Biochemist: The target is a GIY-YIG domain-containing protein from a Poribacteria bacterium: MSKIEDFAFYGVTGHQYIFQVYPIGTEFKDIGGVYIFSRREINSQGSGTHNLLYIGQSISFPRRLTRLHDKWNSVFRNGGNCVCVYSDLNDGNRNKIEEDLIRKYQPPLNKRFE

The starting nanobody, numbered sequentially, is: QVQLQESGGGLVMTGGSLRLSCAVSGRTFSNLDTAWFRQAPGKEREFVSGMIGVSGITYSADSVKDRFTISRDKTKNTVYLQMNSLKPEDTAVYYCAARPLNYAGSPRAVSGYAYWGQGTQVTVSS

Backbone model:
Amino acid sequence: MSKIEDFAFYGVTGHQYIFQVYPIGTEFKDIGGVYIFSRREINSQGSGTHNLLYIGQSISFPRRLTRLHDKWNSVFRNGGNCVCVYSDLNDGNRNKIEEDLIRKYQPPLNKRFE
Amino acid sequence: QVQLQESGGGLVMTGGSLRLSCAVSGRTFSNLDTAWFRQAPGKEREFVSGMIGVSGITYSADSVKDRFTISRDKTKNTVYLQMNSLKPEDTAVYYCAARPLNYAGSPRAVSGYAYWGQGTQVTVSS
Repeated sequence: MSKIEDFAFYGVTGHQYIFQVYPIGTEFKDIGGVYIFSRREINSQGSGTHNLLYIGQSISFPRRLTRLHDKWNSVFRNGGNCVCVYSDLNDGNRNKIEEDLIRKYQPPLNKRFE
Repeated sequence: QVQLQESGGGLVMTGGSLRLSCAVSGRTFSNLDTAWFRQAPGKEREFVSGMIGVSGITYSADSVKDRFTISRDKTKNTVYLQMNSLKPEDTAVYYCAARPLNYAGSPRAVSGYAYWGQGTQVTVSS
């Protein structure tokens, strides 16, 4: 629904990506990109901070970002309260951005068989 | 969970060098992004130099990029700041900062870091 903020995430390459931050459960238009489930908190300095829980990409946010998402329950168990989105319609770009961010942040829910 | 302890500060002449150390410890330890900040009297804490824990890539403020070098000794869990060609305007309390890999905020902002040391004084005399 209402955007909470714009927030800069940085990949392992140093590239900056400006994401739009929303509450989990926000309904999105039929557009795709890279998304992050995060736990957002206000720190002692009054600034919003994010602990990234899961990073993914999709050709369609409204089809993917639902309670049927395979990480949905795990995100809530870990205090997830935000979904951050970065719109991109190019498959190659989405994959590269997703990888760049996963390599930097190593979110706990992106690990499967380590 | 993470504790940071700076050392190596002191008095040094203009043009001199110092190496600051930041010992990293705690019950739960993992790769961390690390950075040095400084605060001169009457001024806000400002970014000096940082390092991405997973890649080792470093980045520095323009004012120090050709004089200061951040590095890390993984075997000692210690982060260093080598400061060369010191100037009186480098006089400040220097702070070590860290954050877990999945903690996000601007890498050059105080708000981007979760853990902080107590600081070590560096004084550069004429």

Structural biologist: All structures and outcomes here are computed predictions, untested by experiment.

Biochemist: In the binder's CDR3, Leu101 packs against target Gln106 and makes a backbone hydrogen bond to Lys104, while binder Val110 grazes target Gln45. With L101W+V110T, is binding increased, decreased or unchanged?

Structural biologist: Greatly decreased, by prediction. No reliable pose emerges, so neither swap can be singled out.

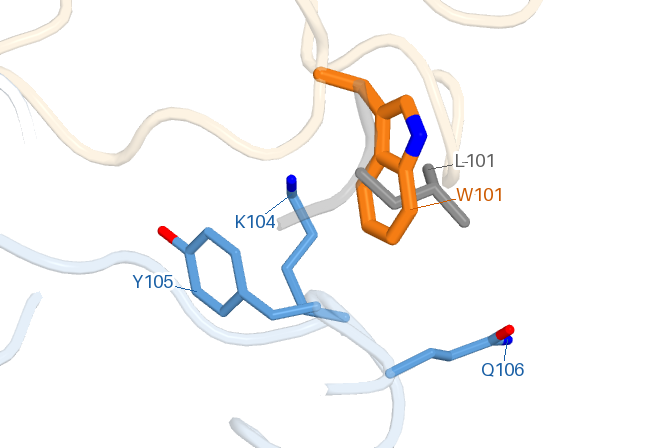
L101W beside target Lys104 and Gln106, with the old side chain gray, the new orange and target residues blue. In every panel, a dashed line is a polar contact in that particular model; only those that persist from model to model count as bonds in the text.

Biochemist: Consider R99L+N102V. Binder Arg99 sits near the like-charged target Lys104. Binder Asn102 pairs backbones with target Leu52 and Tyr105, and its side chain packs against Leu52 and hydrogen-bonds to its backbone. Does this variant raise, lower or preserve binding?

Structural biologist: It lowers predicted binding sharply, leaving no dependable pose. Losing the asparagine may outweigh any relief of repulsion.

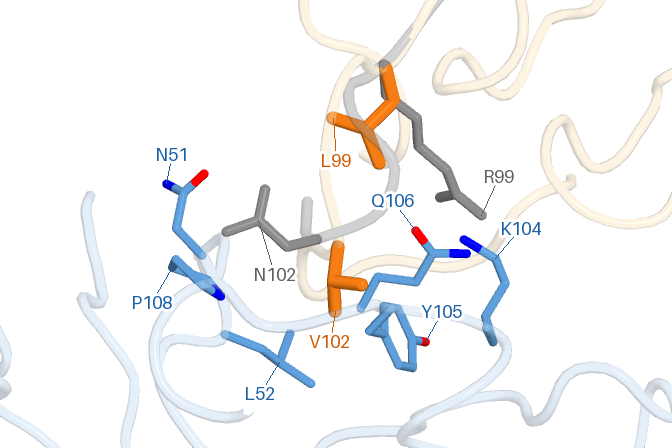
R99L+N102V overlaid on the earlier pose, near target Leu52, Lys104 and Tyr105.

Biochemist: True or false: N102W+G105F strengthens binding. It replaces that asparagine and binder Gly105, which brushes target Phe7 and Tyr10.

Structural biologist: False; predicted binding gets far weaker. The placement is uncertain, though added aromatic rings could crowd the loop.

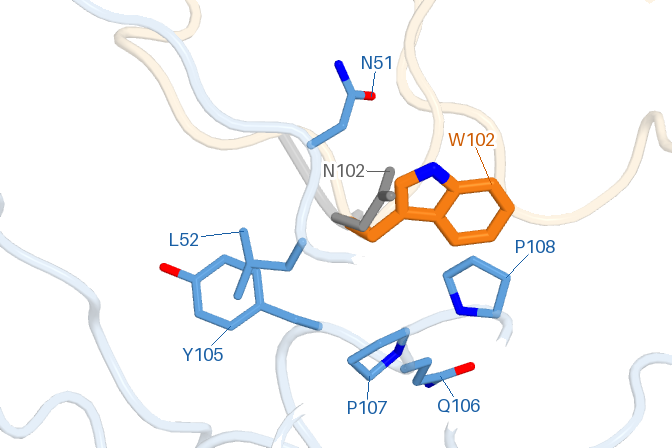
N102W near target Leu52, Tyr105 and Pro108.

Biochemist: Classify N102A+A104L. Besides the asparagine, it changes binder Ala104, which nestles against target Phe7, Phe9 and Tyr105 and pairs backbones with His50.

Structural biologist: Expected binding is greatly decreased, without a credible pose. Alanine cannot supply asparagine's side-chain hydrogen bond, and leucine may be too large.

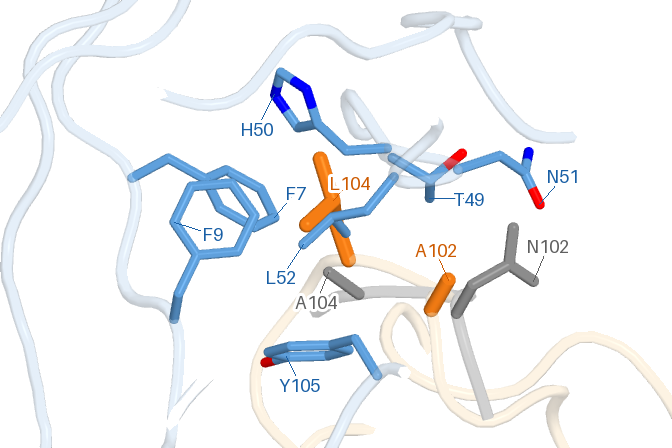
N102A+A104L overlaid on the earlier pose, near target Phe7, Phe9 and Leu52.

Biochemist: Consider N102I+G105M, again changing the residues beside target Leu52 and Phe7. Does it raise, lower or preserve binding?

Structural biologist: It lowers modelled binding steeply, with no settled pose. Isoleucine lacks the amide, but methionine could also contribute.

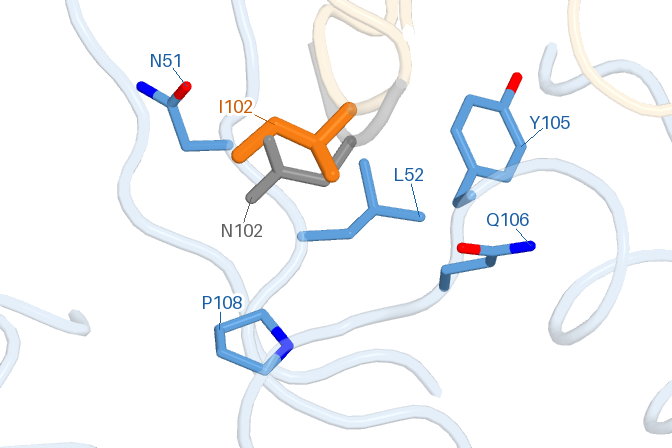
N102I near target Leu52 and Tyr105.

Biochemist: True or false: D33Q+L101K+N102D+Y103F strengthens binding. Alongside binder Leu101 and Asn102, it changes Asp33, salt-bridged from CDR1 to target Lys104, and Tyr103, resting on target Thr49.

Structural biologist: False; computed binding is much weaker, and no trustworthy pose explains it. Aspartate resembles asparagine but lacks its hydrogen-bond donor, which may matter.

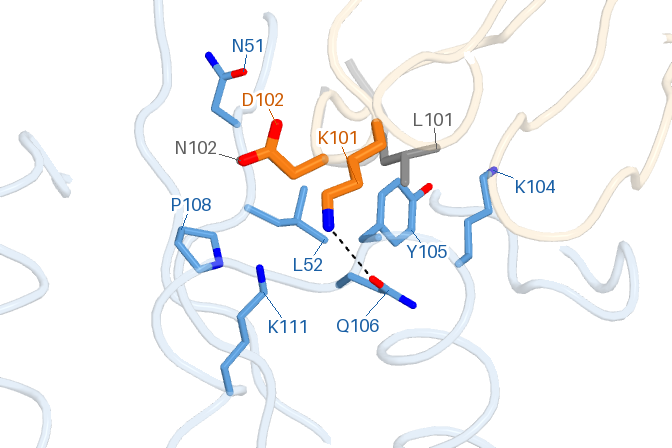
L101K+N102D near target Leu52, Lys104 and Gln106.

Biochemist: Classify L101R+V110D, at the binder positions touching target Gln106 and Gln45, respectively.

Structural biologist: Predicted binding is decreased. Binder Arg101 hydrogen-bonds to target Gln106 and the backbones of Arg103 and Lys104, but binder Asn102 loses its backbone bond to target Tyr105. That pairing may be worth more than the gains.

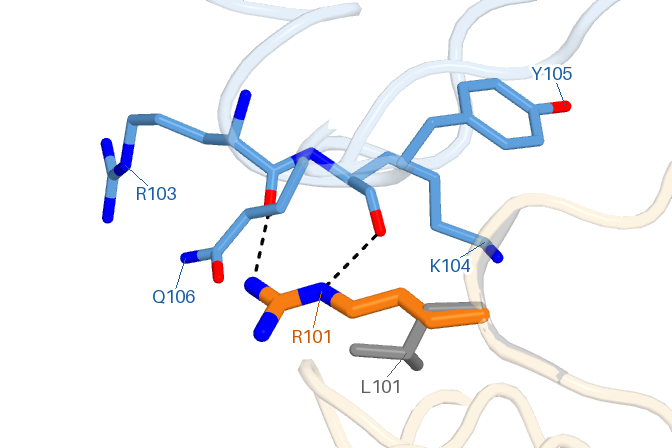
L101R near target Arg103, Lys104 and Gln106.

Biochemist: Consider N102I+A104Q, at the binder residues paired with target Leu52 and His50. Does binding rise, fall or hold?

Structural biologist: It is predicted to fall heavily, with no convincing pose. Beyond the lost asparagine, polar glutamine may suit the aromatic patch poorly.

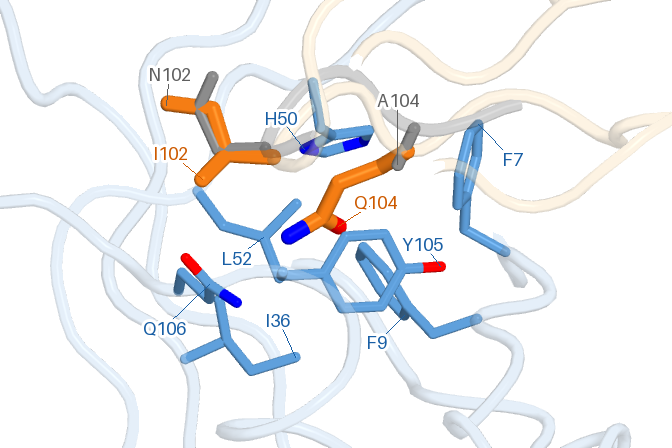
N102I+A104Q overlaid on the earlier pose, near target Phe7, Phe9 and Leu52.

Biochemist: True or false: G105R+S111N strengthens binding. Binder Gly105 skims target Phe7 and Tyr10; binder Ser111 skims target Asn43, Gln45, Ser47 and Thr49.

Structural biologist: False; expected binding is far weaker and the pose unresolved. Glycine's smallness or flexibility may matter despite its light contact.

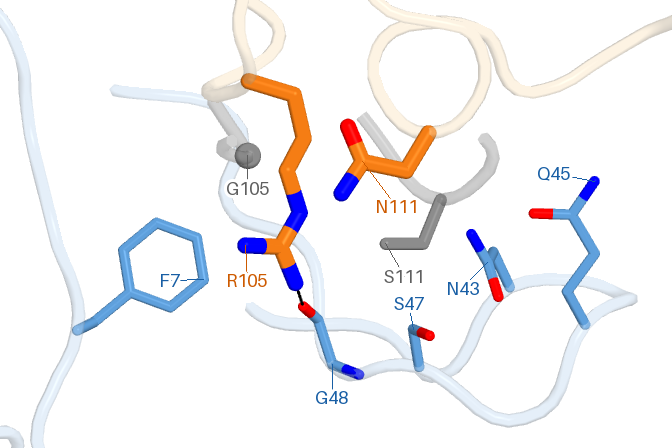
G105R+S111N near target Phe7, Asn43 and Gln45.

Biochemist: Classify P107V+S111E, changing that serine and binder Pro107, which lies against target Tyr10.

Structural biologist: Predicted binding is increased, and this becomes the working design. The pose shifts: binder Glu111 hydrogen-bonds to target Ser44's side chain and backbone, and binder Asn102 reaches target Pro108. Binder Val107 has no steady contact, and Asp33, Ile52 and Arg99 disengage from target Lys104. Glutamate's longer reach plausibly helps, though neither swap is isolated.

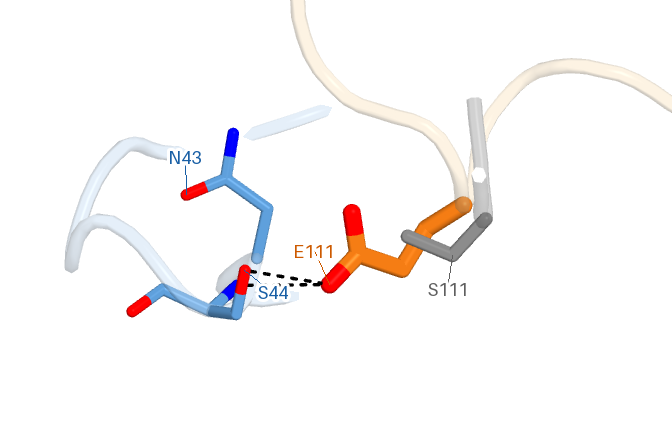
S111E near target Asn43 and Ser44, with the old binder overlaid on the new pose.

Biochemist: Consider V54Y+N102Y+A104V+S106G. Binder Val54, in CDR2, touches target Val12 and Lys104; binder Asn102 and Ala104 hold their backbone pairings, and Ser106 lacks a steady partner. Does it raise, lower or preserve binding?

Structural biologist: It lowers computed binding. The pairings survive and binder Val104 adds contact with target Leu52, but binder Tyr102 lacks the side-chain hydrogen bond to that leucine's backbone, a likely cost.

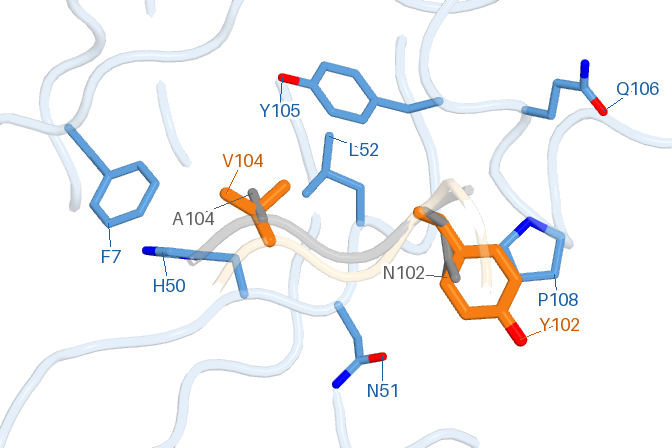
N102Y+A104V near target Phe7, His50 and Leu52.

Biochemist: True or false: F29V+V54A+Y103R+A109E strengthens binding. Binder Phe29 has no stable contact, Val54 meets target Val12 and Lys104, Tyr103 meets target Thr49, and Ala109 grazes target Asn43.

Structural biologist: True, predicted binding improves, and all these swaps carry forward. Binder Arg103 keeps the Thr49 contact, salt-bridges to target Glu41 and hydrogen-bonds to Asn51. Binder Asp33 and Ile52 regain target Lys104, and binder Ser55 meets target Val12. Arginine's charge pairing is a plausible cause, but the other swaps may contribute.

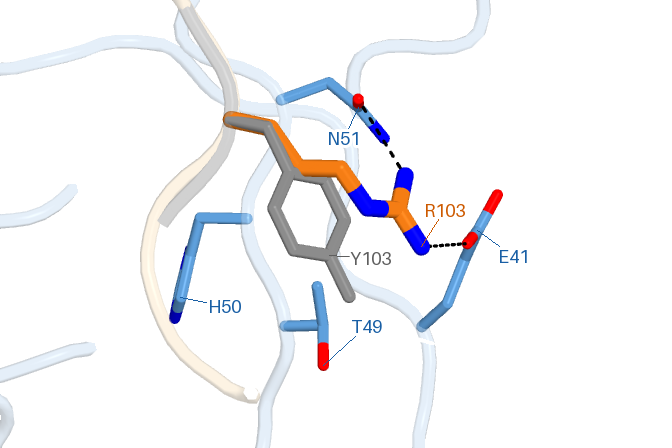
Y103R near target Glu41, Thr49 and Asn51.

Biochemist: Classify D33N+L101F+S106V+E109Q. Binder Asp33 and Leu101 engage target Lys104, binder Ser106 now hydrogen-bonds to target Asn43 and Thr49, and binder Glu109 brushes target Asn43 and Gln45.

Structural biologist: Modelled binding is greatly decreased, with no secure pose. Losing serine's hydroxyl or aspartate's charge could hurt, as could the added ring.

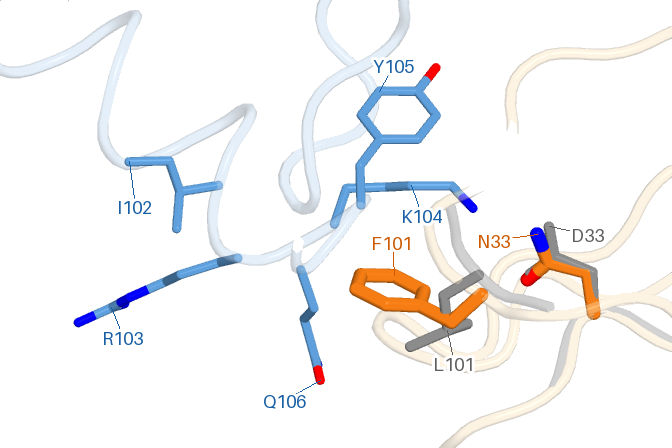
D33N+L101F overlaid on the earlier pose, near target Lys104 and Gln106.

Biochemist: Consider T34M+I52Y. Binder Thr34 has no lasting target contact, while Ile52 leans on target Lys104. Does binding rise, fall or hold?

Structural biologist: It is expected to fall. Binder Tyr52 keeps that contact, but Asp33 and Arg103 lose their salt bridges, and the arginine also releases target Asn51. Methionine may disturb the loops indirectly.

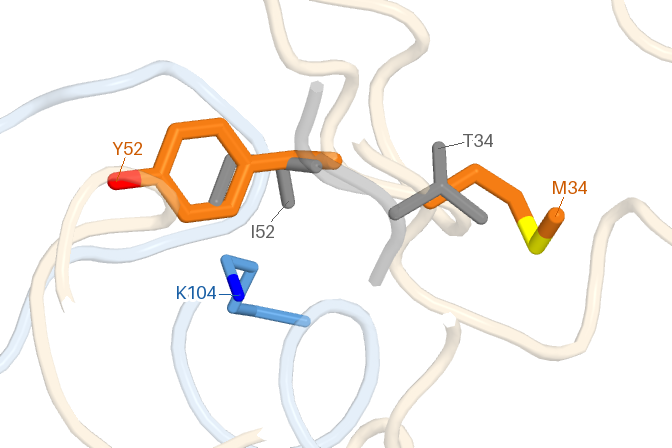
T34M+I52Y with target Lys104.

Biochemist: True or false: L101W+R103Q strengthens binding. The leucine contacts target Lys104 and Gln106; the arginine contacts target Glu41, Thr49 and Asn51.

Structural biologist: False; predicted binding gets much weaker, without a reliable placement. Glutamine cannot form the salt bridge, and tryptophan may fit poorly.

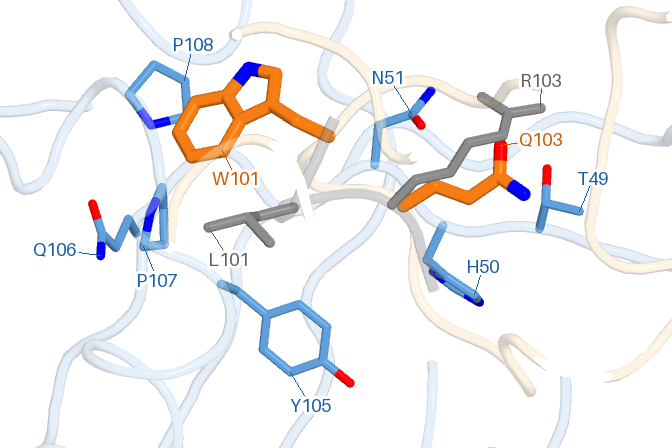
L101W+R103Q near target Thr49, Asn51 and Gln106.

Biochemist: Classify I52Y+V107N. Binder Ile52 rests on target Lys104, and binder Val107 has no consistent partner.

Structural biologist: Computed binding is increased, so both swaps stay. Binder Tyr52 packs against target Lys104, while binder Asn107 finds no steady contact and Asp33 loses its salt bridge. These contacts don't explain the gain. Since I52Y also appears in a weaker variant, its companion swap seems to matter.

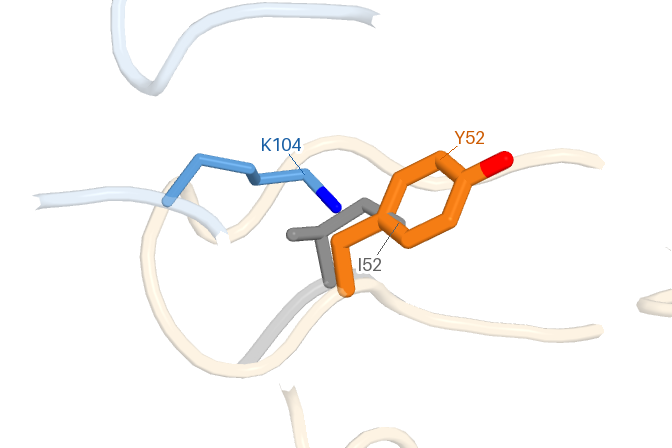
I52Y beside target Lys104.

Biochemist: Which design is best overall?

Structural biologist: The one carrying F29V+I52Y+V54A+Y103R+P107N+A109E+S111E, predicted to bind far better than the start, with a confident interface: QVQLQESGGGLVMTGGSLRLSCAVSGRTVSNLDTAWFRQAPGKEREFVSGMYGASGITYSADSVKDRFTISRDKTKNTVYLQMNSLKPEDTAVYYCAARPLNRAGSNREVEGYAYWGQGTQVTVSS

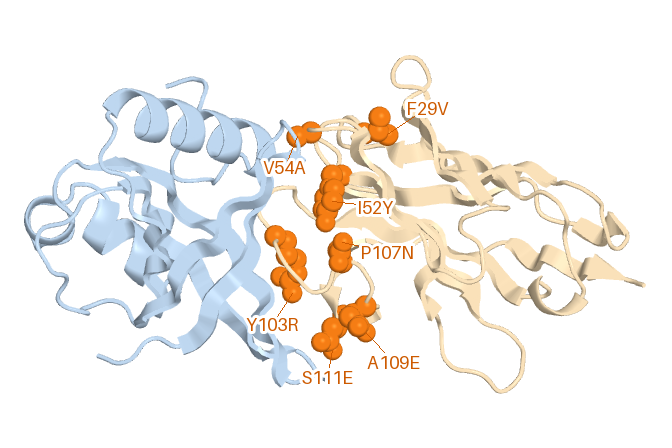
The final complex, with the target pale blue, the binder pale orange and changed side chains as orange spheres.

Biochemist: What does this target want from a binder?

Structural biologist: The predictions favor a CDR3 that pairs backbones with target His50, Leu52 and Tyr105. Binder Asn102 adds an amide hydrogen bond, and small Ala104 fits against target Phe7, Phe9 and Tyr105. Around that core, they favor binder Leu101 against target Tyr105 and Gln106, positive Arg103 facing target Glu41, Ser106's hydroxyl near target Asn43 and Thr49, and Glu111 reaching target Ser44. In CDR2, Tyr52 and Ala54 cover target Lys104, while Ser55 meets target Val12.

The binder's Asp33 salt bridge appears dispensable. The predictions disfavor replacing binder Asn102, enlarging Ala104 or Gly105, and putting aromatic or positive side chains at position 101, though each of those swaps comes only in combination with others.